Substitutions in a nanobody against TusB/DsrH

The target is the Acinetobacter sulfur relay protein TusB/DsrH: MENQIYLIQSDYLKTQIHLSSLSQIADKTDPIILMGEAALHYNSSSLHIFENVYVLQADKLLVNMEMLPSNLKFIDYQQFAKIILQSKHCIRLN

The starting nanobody is: QVQLVETGGGLVQAGGSLRLSCVASGGFSGGIAFGWFRQAPGKERDFVAGILGGIGEAYYQDSVKGRFTISRDNAKNTVYLQMNSLKPEDTAVYYCKAQYAGGRLSGRESDVWGRGTLVTVSS

Co-folded model of the target and the binder:
């Protein structure tokens, strides 16, 4: 099955709303990418079901490295572009 | 609908250069990332170079780093691949890809591929 990639590019408060919806619309295998202020939700319980949650290296300062969930990975811009370009479907929530 | 058309392929001697162009009919608006892939005979399609739509950051497969440059002209809705110091190993059909954000549950595919352009590098 082809995965849908979800880009979460909303501010802190709106991201909470998007993550609440995510378990209803996304498959657990779909990559979830938290960008900008959205990365502050890195340890949200809404994300625990997903196998692949990504945060850009540029946003690393927003994440507490000592509290890192096992499903969260940091990616640089090269890895980000590769993930995007290797997907068939990409959905932006902003 | 957006359609991608590649041009600029052809036959070139090793050490030579080619510039590939990828024009998007209907425009590049809303594109997240744009890239070039290549497929050599009997091989799987491999990533070559990509450029992000927002910040314009580019990245390259290691084998082409320093020889190839991806760039984008938004006014012309065109993505370029400048290929320098070409080697016989670069011989392939080169494909342009554009990745758009689809609407939530839109039912349309959010990626678009070009038809490909053949690059042959003779030794």
């Amino acid at each position: 099955m082809e995965n849908q990639i979800y880009l979460i590019q909303s501010d802190y408060l709106k991201t909470q709303i998007h993550l609440s919806s995510l378990s209803q619309i996304a498959d657990k295998t779909d990559p979830i990418i938290l960008m900008g202020e959205a990365a502050l939700h890195y340890n949200s319980s809404s994300l625990h079901i997903f196998e692949n949650v990504y945060v850009l290296q540029a946003d690393k300062l927003l994440v507490n490295m000592e509290m890192l969930p096992s499903n969260l990975k940091f990616i640089d811009y090269q890895q980000f572009a590769k993930i995007i370009l290797q997907s068939k479907h990409c959905i932006r929530l902003n | 609908q957006v359609q991608l058309v590649e041009t600029g392929g052809g036959l070139v001697q090793a050490g030579g250069s080619l510039r590939l162009s990828c024009v998007a009919s209907g425009g590049f608006s809303g594109g997240i990332a744009f890239g070039w892939f290549r497929q050599a005979p009997g091989k799987e399609r491999d990533f070559v170079a990509g450029i992000l739509g927002g910040i314009g950051e580019a990245y390259y497969q290691d084998s082409v780093k320093g020889r190839f440059t991806i760039s984008r002209d938004n006014a012309k809705n065109t993505v370029y691949l400048q290929m320098n110091s070409l080697k016989p190993e670069d011989t392939a059909v080169y494909y342009c890809k554009a990745q758009y954000a689809g609407g939530r549950l839109s039912g349309r595919e959010s990626d678009v591929w070009g038809r490909g352009t053949l690059v042959t590098v003779s030794s």

The site centers on a target helix (Tyr77 to Gln86), a short loop (Ser87, Lys88) and a strand (His89 to Arg92). Numbering is sequential along each chain, not an antibody scheme. Every structure and binding outcome here is computed, not measured. Each variant is built on and compared with the template, the best design so far, and substitutions always refer to the binder.

1. What does G35Y+L52F+Y59F+Y100L do? Result: It is predicted to impair binding greatly, and no reliable pose emerges. In the template's CDR2, Leu52 rests on target Tyr77, Phe80 and Ala81, and Tyr59 on target Gln78 and Lys82. Larger rings at 35 and 52 may crowd the helix.

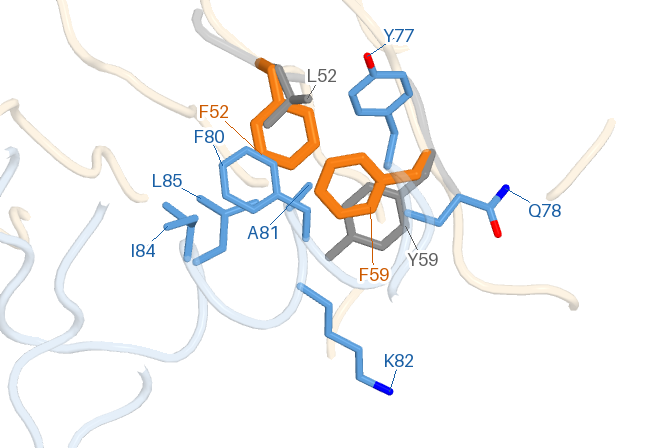
L52F and Y59F laid onto the template's pose near target Tyr77, Phe80 and Lys82, with old side chains gray, new ones orange and target residues blue. Throughout, dashed lines are the polar contacts of just the one model drawn; the discussion ignores those that don't recur across predictions.

2. How does G50E+L52F+S110D+D111R fare? Result: The predicted effect is strongly negative, with no dependable pose. CDR2's Gly50 grazes target Leu85, a poor neighbor for a charge. In CDR3, arginine replaces the Asp111 lying against target Lys88, possibly causing repulsion.

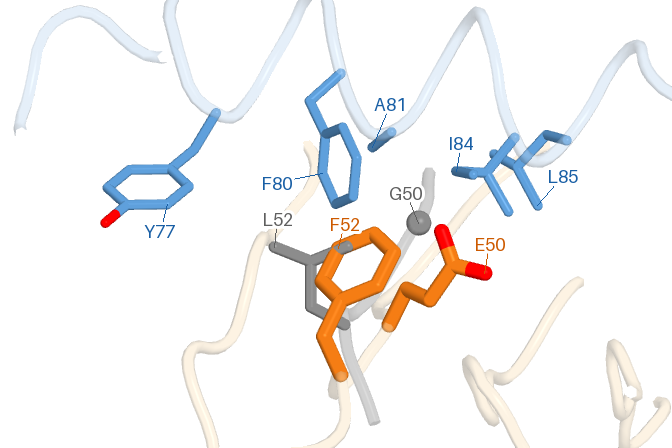
L52F and G50E beside target Phe80, Ala81 and Leu85.

3. What follows from L52R+A101W+R104M+E109R? Result: The variant comes out far behind in the prediction and cannot be placed reliably. It charges a hydrophobic contact at 52, enlarges Ala101 against target Arg92, and reverses the charge of Glu109, which pairs with target Lys88. Any of these could be responsible.

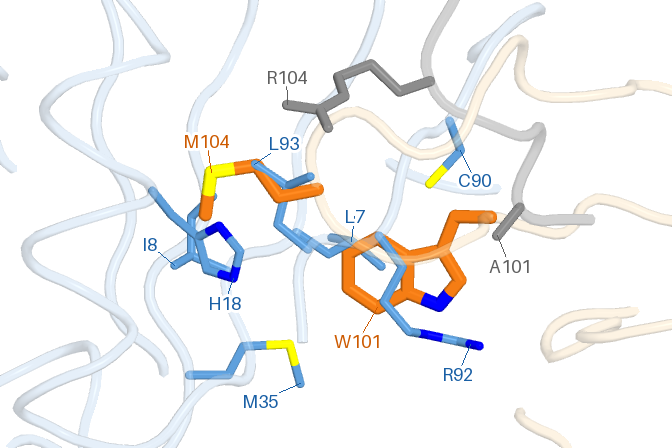
A101W and R104M laid onto the template's pose near target Leu7, Cys90 and Arg92.

4. What about G50S+Y59H+S110D? Result: This is predicted to be deleterious, and its pose is uncertain. The template's Ser110 hydrogen-bonds to the backbone of target Cys90. Aspartate lacks serine's hydroxyl donor, while histidine offers the helix a smaller ring than Tyr59.

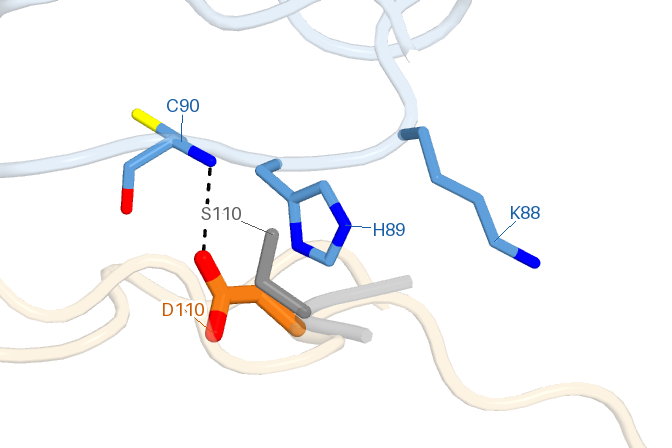
S110D beside target Lys88, His89 and Cys90.

5. What is the effect of I32N+L52M+K97F+A101R? Result: It is predicted to impair binding severely, leaving no trustworthy pose. CDR1's Ile32 covers target Ile84 and Cys90, which suits polar asparagine poorly. CDR3's Lys97 hydrogen-bonds to the backbone of target Leu85 and Ser87 at the helix end, something phenylalanine's ring cannot do.

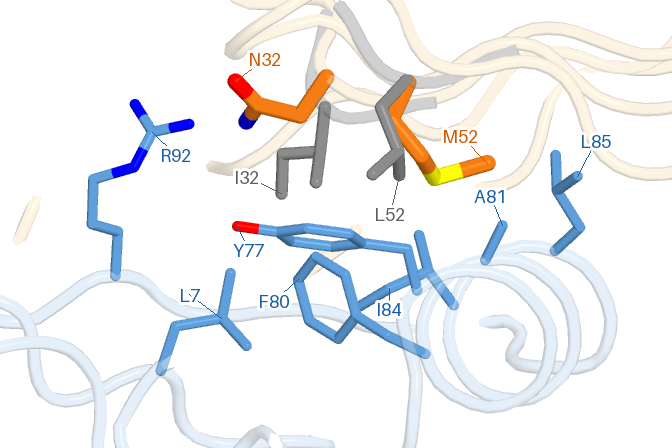
I32N and L52M laid onto the template's pose near target Phe80, Ala81 and Ile84.

6. How does I32Y+R104I+S110L compare? Result: It falls far behind in the prediction, without a settled pose. Leucine cannot keep Ser110's side-chain hydrogen bond, and tyrosine may be too large at 32. Arg104 only brushes target Ile25 and Ile91 in the template.

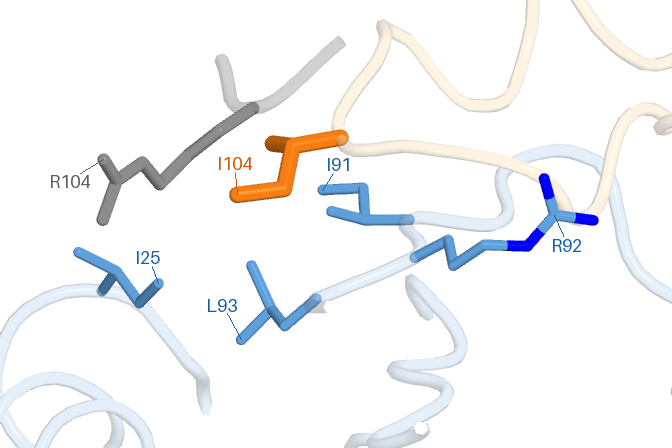
R104I laid onto the template's pose near target Ile25 and Ile91.

7. What happens with F34I+Q99M? Result: The predicted effect is negative, and the placement is unreliable. CDR1's Phe34 hardly reaches target Leu85, whereas CDR3's Gln99 lies on target Ile84 and Cys90 and hydrogen-bonds to target Ser87. These contacts do not reveal which substitution matters.

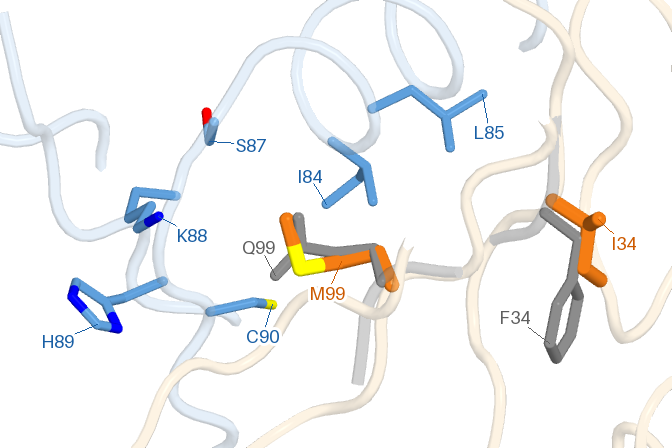
Q99M and F34I near target Ile84, Leu85 and Cys90.

8. What happens with E57A+Q99M? Result: It is predicted to improve binding greatly and becomes the template. Ala57 keeps Glu57's contact with target Tyr77, without the charge. Met99 trades a hydrogen bond for packing across target Ile84, Ser87 and Cys90, plausibly suiting this largely nonpolar patch. Tyr59 gains a hydrogen bond to target Lys82, and Asp111 a salt bridge to target Lys88. Since variant 7 shares Q99M, its partner substitution evidently matters.

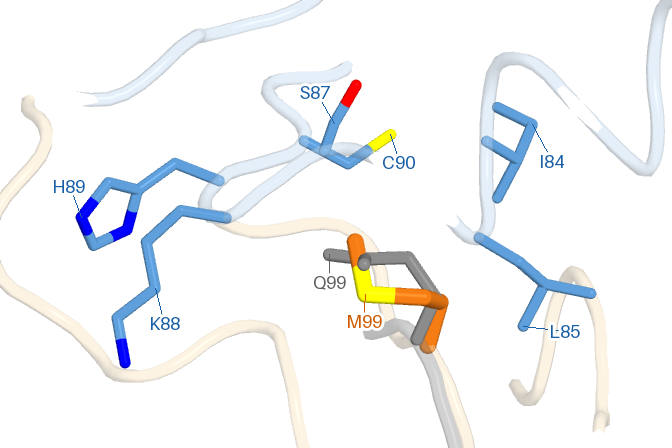
Q99M among target Ile84, Ser87 and Cys90.

9. What does F34L+D111F do? Result: It is predicted to be strongly deleterious. Leu34 remains at the fringe of target Leu85. Phe111 lies against target Lys88 but cannot form Asp111's salt bridge. That loss may contribute, as may altered packing within the nanobody at 34.

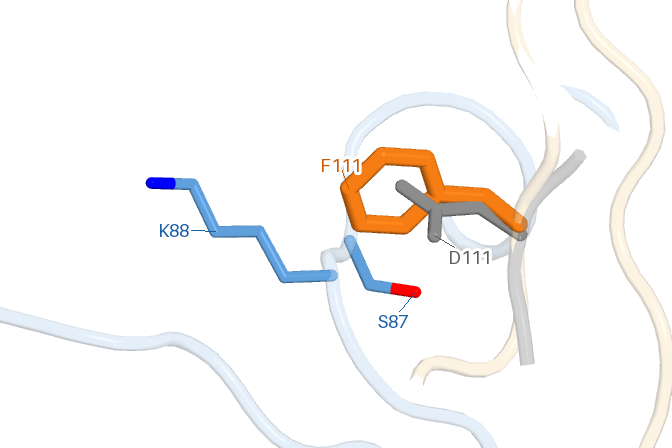
D111F beside target Ser87 and Lys88.

10. How does G50N+I55P+A58V fare? Result: The predicted effect is strongly negative, with no credible pose. Gly50 skims target Ala81 and Leu85, perhaps leaving no room for a side chain. Proline replaces the Ile55 resting on target Tyr77 and may also distort CDR2.

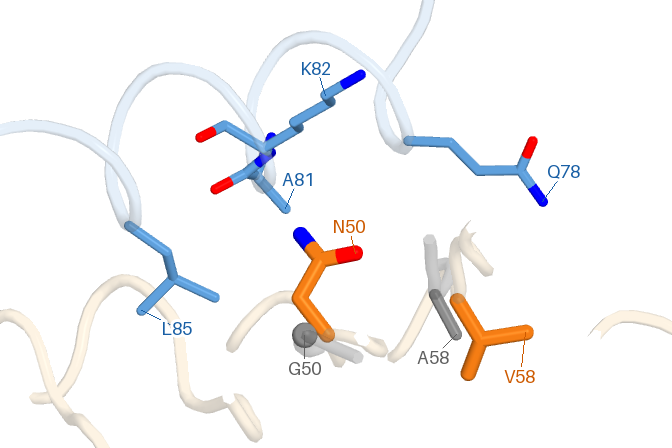
G50N and A58V near target Gln78, Ala81 and Leu85.

11. What about I32P+F34M+Y100F? Result: It comes out behind in the prediction. Pro32 keeps Ile32's contact with target Ile84 but not with target Cys90, and position 100 loses its faint touch there. Although Arg108 now meets target Ile91, Gly102 loses its backbone hydrogen bonds to target Cys90 and Arg92, suggesting that CDR3 shifts along the strand.

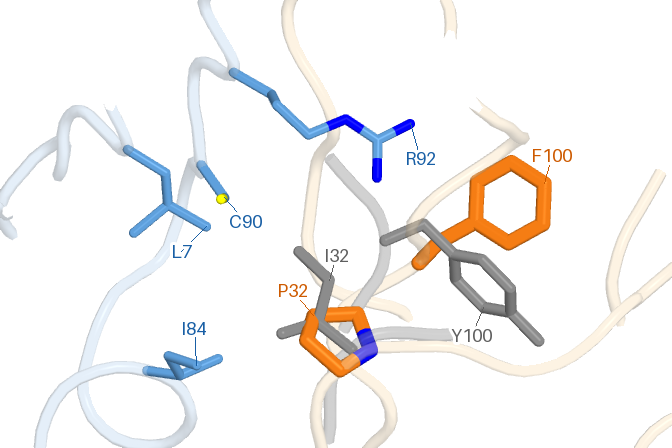
I32P and Y100F near target Ile84, Cys90 and Arg92.

12. What follows from G50I+M99T? Result: It is predicted to impair binding greatly and yields no firm pose. Threonine may be too short to span target Ile84, Ser87 and Cys90 as Met99 does. Charged, polar and hydrophobic replacements of Gly50 all accompany losses, hinting that space there is limited.

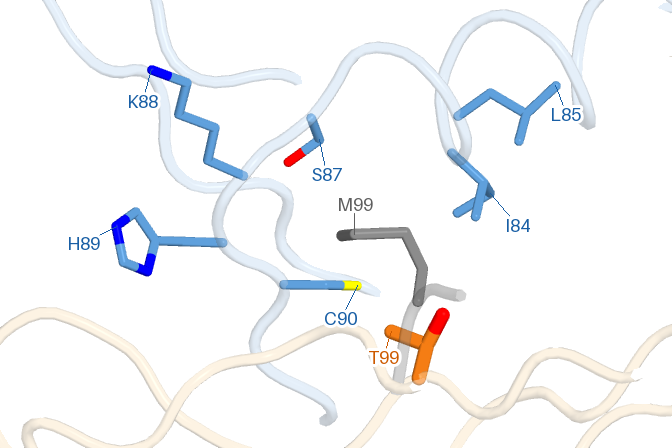
M99T near target Ile84, Ser87 and Cys90.

13. How does L52F+Y100I+D111E compare? Result: It lands far behind in the prediction. Phe52 keeps target Tyr77 and Phe80 but exchanges target Ala81 for Ile84, so the ring may sit differently from leucine. Glu111 contacts target Lys88 through packing and a backbone hydrogen bond, without the salt bridge. Ile100 remains marginal.

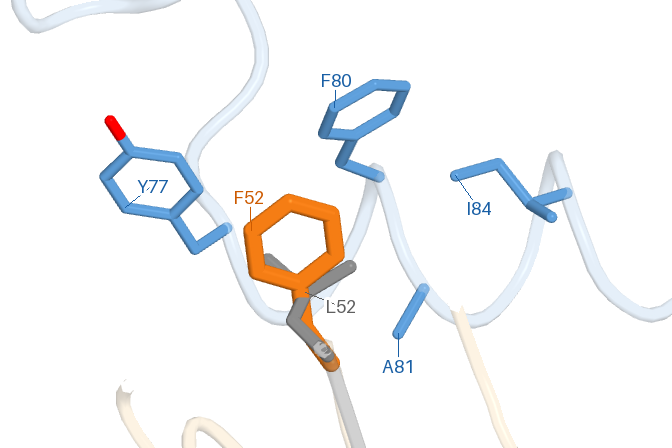
L52F against target Tyr77, Phe80, Ala81 and Ile84.

14. What is the effect of L52F+Y59I? Result: It is predicted to be highly deleterious, with an unresolved pose. Isoleucine lacks both Tyr59's ring and the hydroxyl available to target Lys82. Every variant containing L52F does much worse, though none tests it alone.

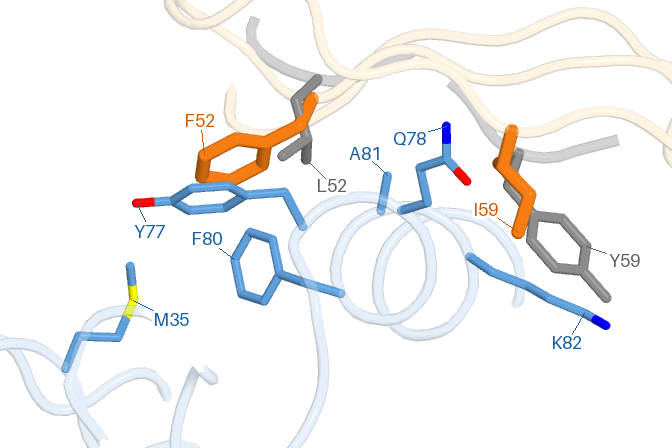
Y59I and L52F near target Tyr77, Gln78, Phe80 and Lys82.

15. What does I55T+G102V+E109D do? Result: It is predicted to be beneficial and becomes the template. Thr55 still rests on target Tyr77. Val102 preserves the backbone hydrogen bonds to target Cys90 and Arg92, and valine's preference for extended conformations may steady that pairing. Asp109 grazes target His89, where Glu109 no longer holds a steady contact, and Arg104 settles onto target Ile25. No substitution can be credited alone.

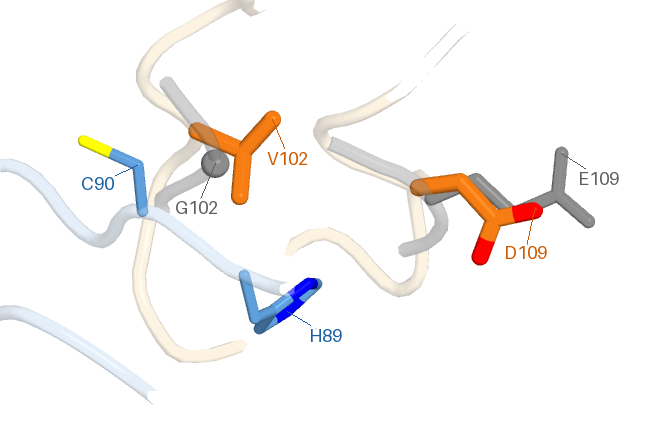
G102V and E109D beside target His89 and Cys90.

16. How does F34M+G53I+Y100S+D111E fare? Result: It comes out ahead in the prediction and becomes the template. Met34 and Ser100 remain peripheral, Ile53 makes no lasting target contact, and Glu111 lies on target Lys88 without a salt bridge. Ala57 gains packing on target Gln78 and Lys97 on target Leu85, while framework Phe47 leaves target Lys82. These contacts do not clearly explain the gain, and F34M and D111E also occur in losing variants.

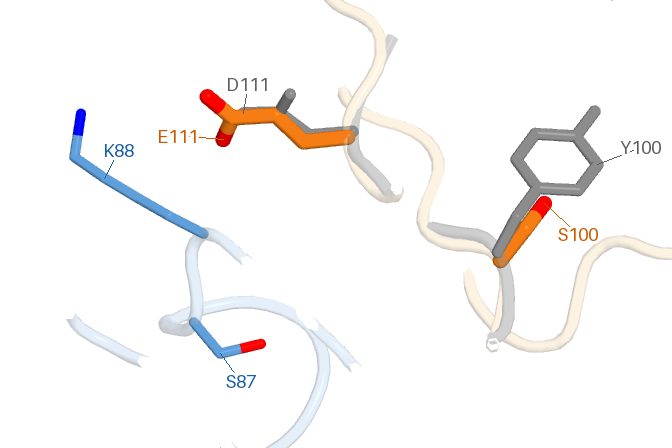
D111E and Y100S near target Ser87 and Lys88.

17. What about A58R+Y59W+S100P+E111T? Result: The predicted effect is negative. Arg58 adds a backbone hydrogen bond to target Gln78, and Thr111 one to target Lys88. However, Trp59 loses the hydrogen bond to target Lys82, Met99 moves from target Leu85 toward the strand, and Val102 loses its backbone pairing. Proline at 100 may reshape CDR3.

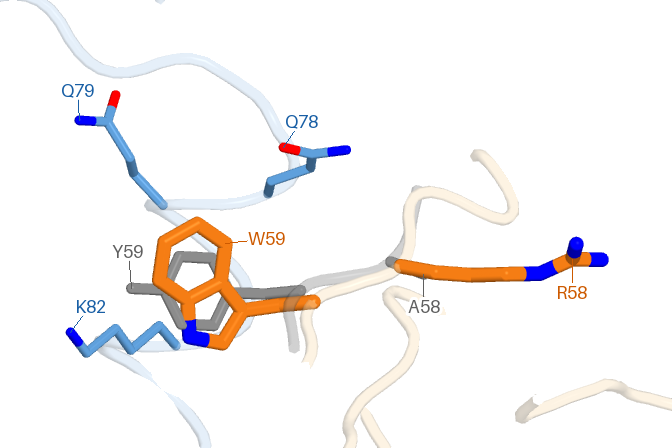
Y59W and A58R beside target Gln78, Gln79 and Lys82.

Variant 16 is the best overall, combining the substitutions of variants 8, 15 and 16. It is predicted to bind far better than the starting nanobody, with a confidently modelled interface.

Its sequence is: QVQLVETGGGLVQAGGSLRLSCVASGGFSGGIAMGWFRQAPGKERDFVAGILIGTGAAYYQDSVKGRFTISRDNAKNTVYLQMNSLKPEDTAVYYCKAMSAVGRLSGRDSEVWGRGTLVTVSS

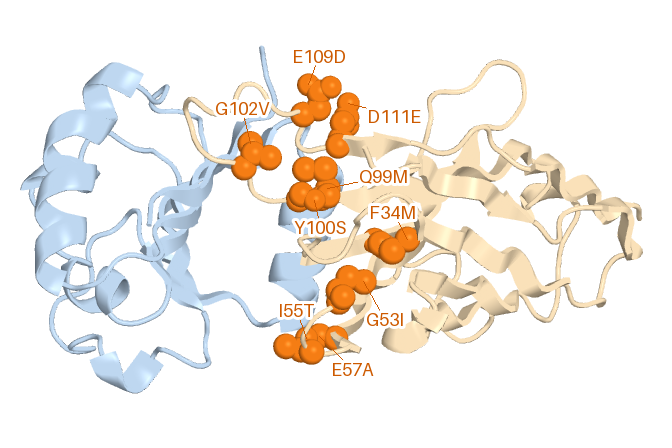
The final complex, with the target pale blue, the binder pale orange and side chains that differ from the start as orange spheres.

The predictions favor nonpolar cover for the target helix: binder Leu52 on Tyr77, Phe80 and Ala81, and binder Ile32, Ala33, Phe47 and Met99 around Ile84 and Leu85. Small, uncharged residues at binder positions 55 and 57 fit beside target Tyr77. Binder Tyr59 supplies a ring and a hydroxyl for target Gln78 and Lys82, and binder Lys97 donates hydrogen bonds at the helix end.

Along the target strand, the predictions favor backbone pairing from binder Val102 to Cys90 and Arg92, a small Ala101, and a Ser110 hydrogen bond to the Cys90 backbone. An acidic residue at binder position 111 suits target Lys88, although a salt bridge appears dispensable.

They disfavor adding a side chain at Gly50, replacing Ile32, Leu52, Tyr59 or Ser110 with the residues tried, placing arginine near target Lys88, and disturbing CDR3's backbone pairing. Because every variant combines substitutions, these preferences remain inferences.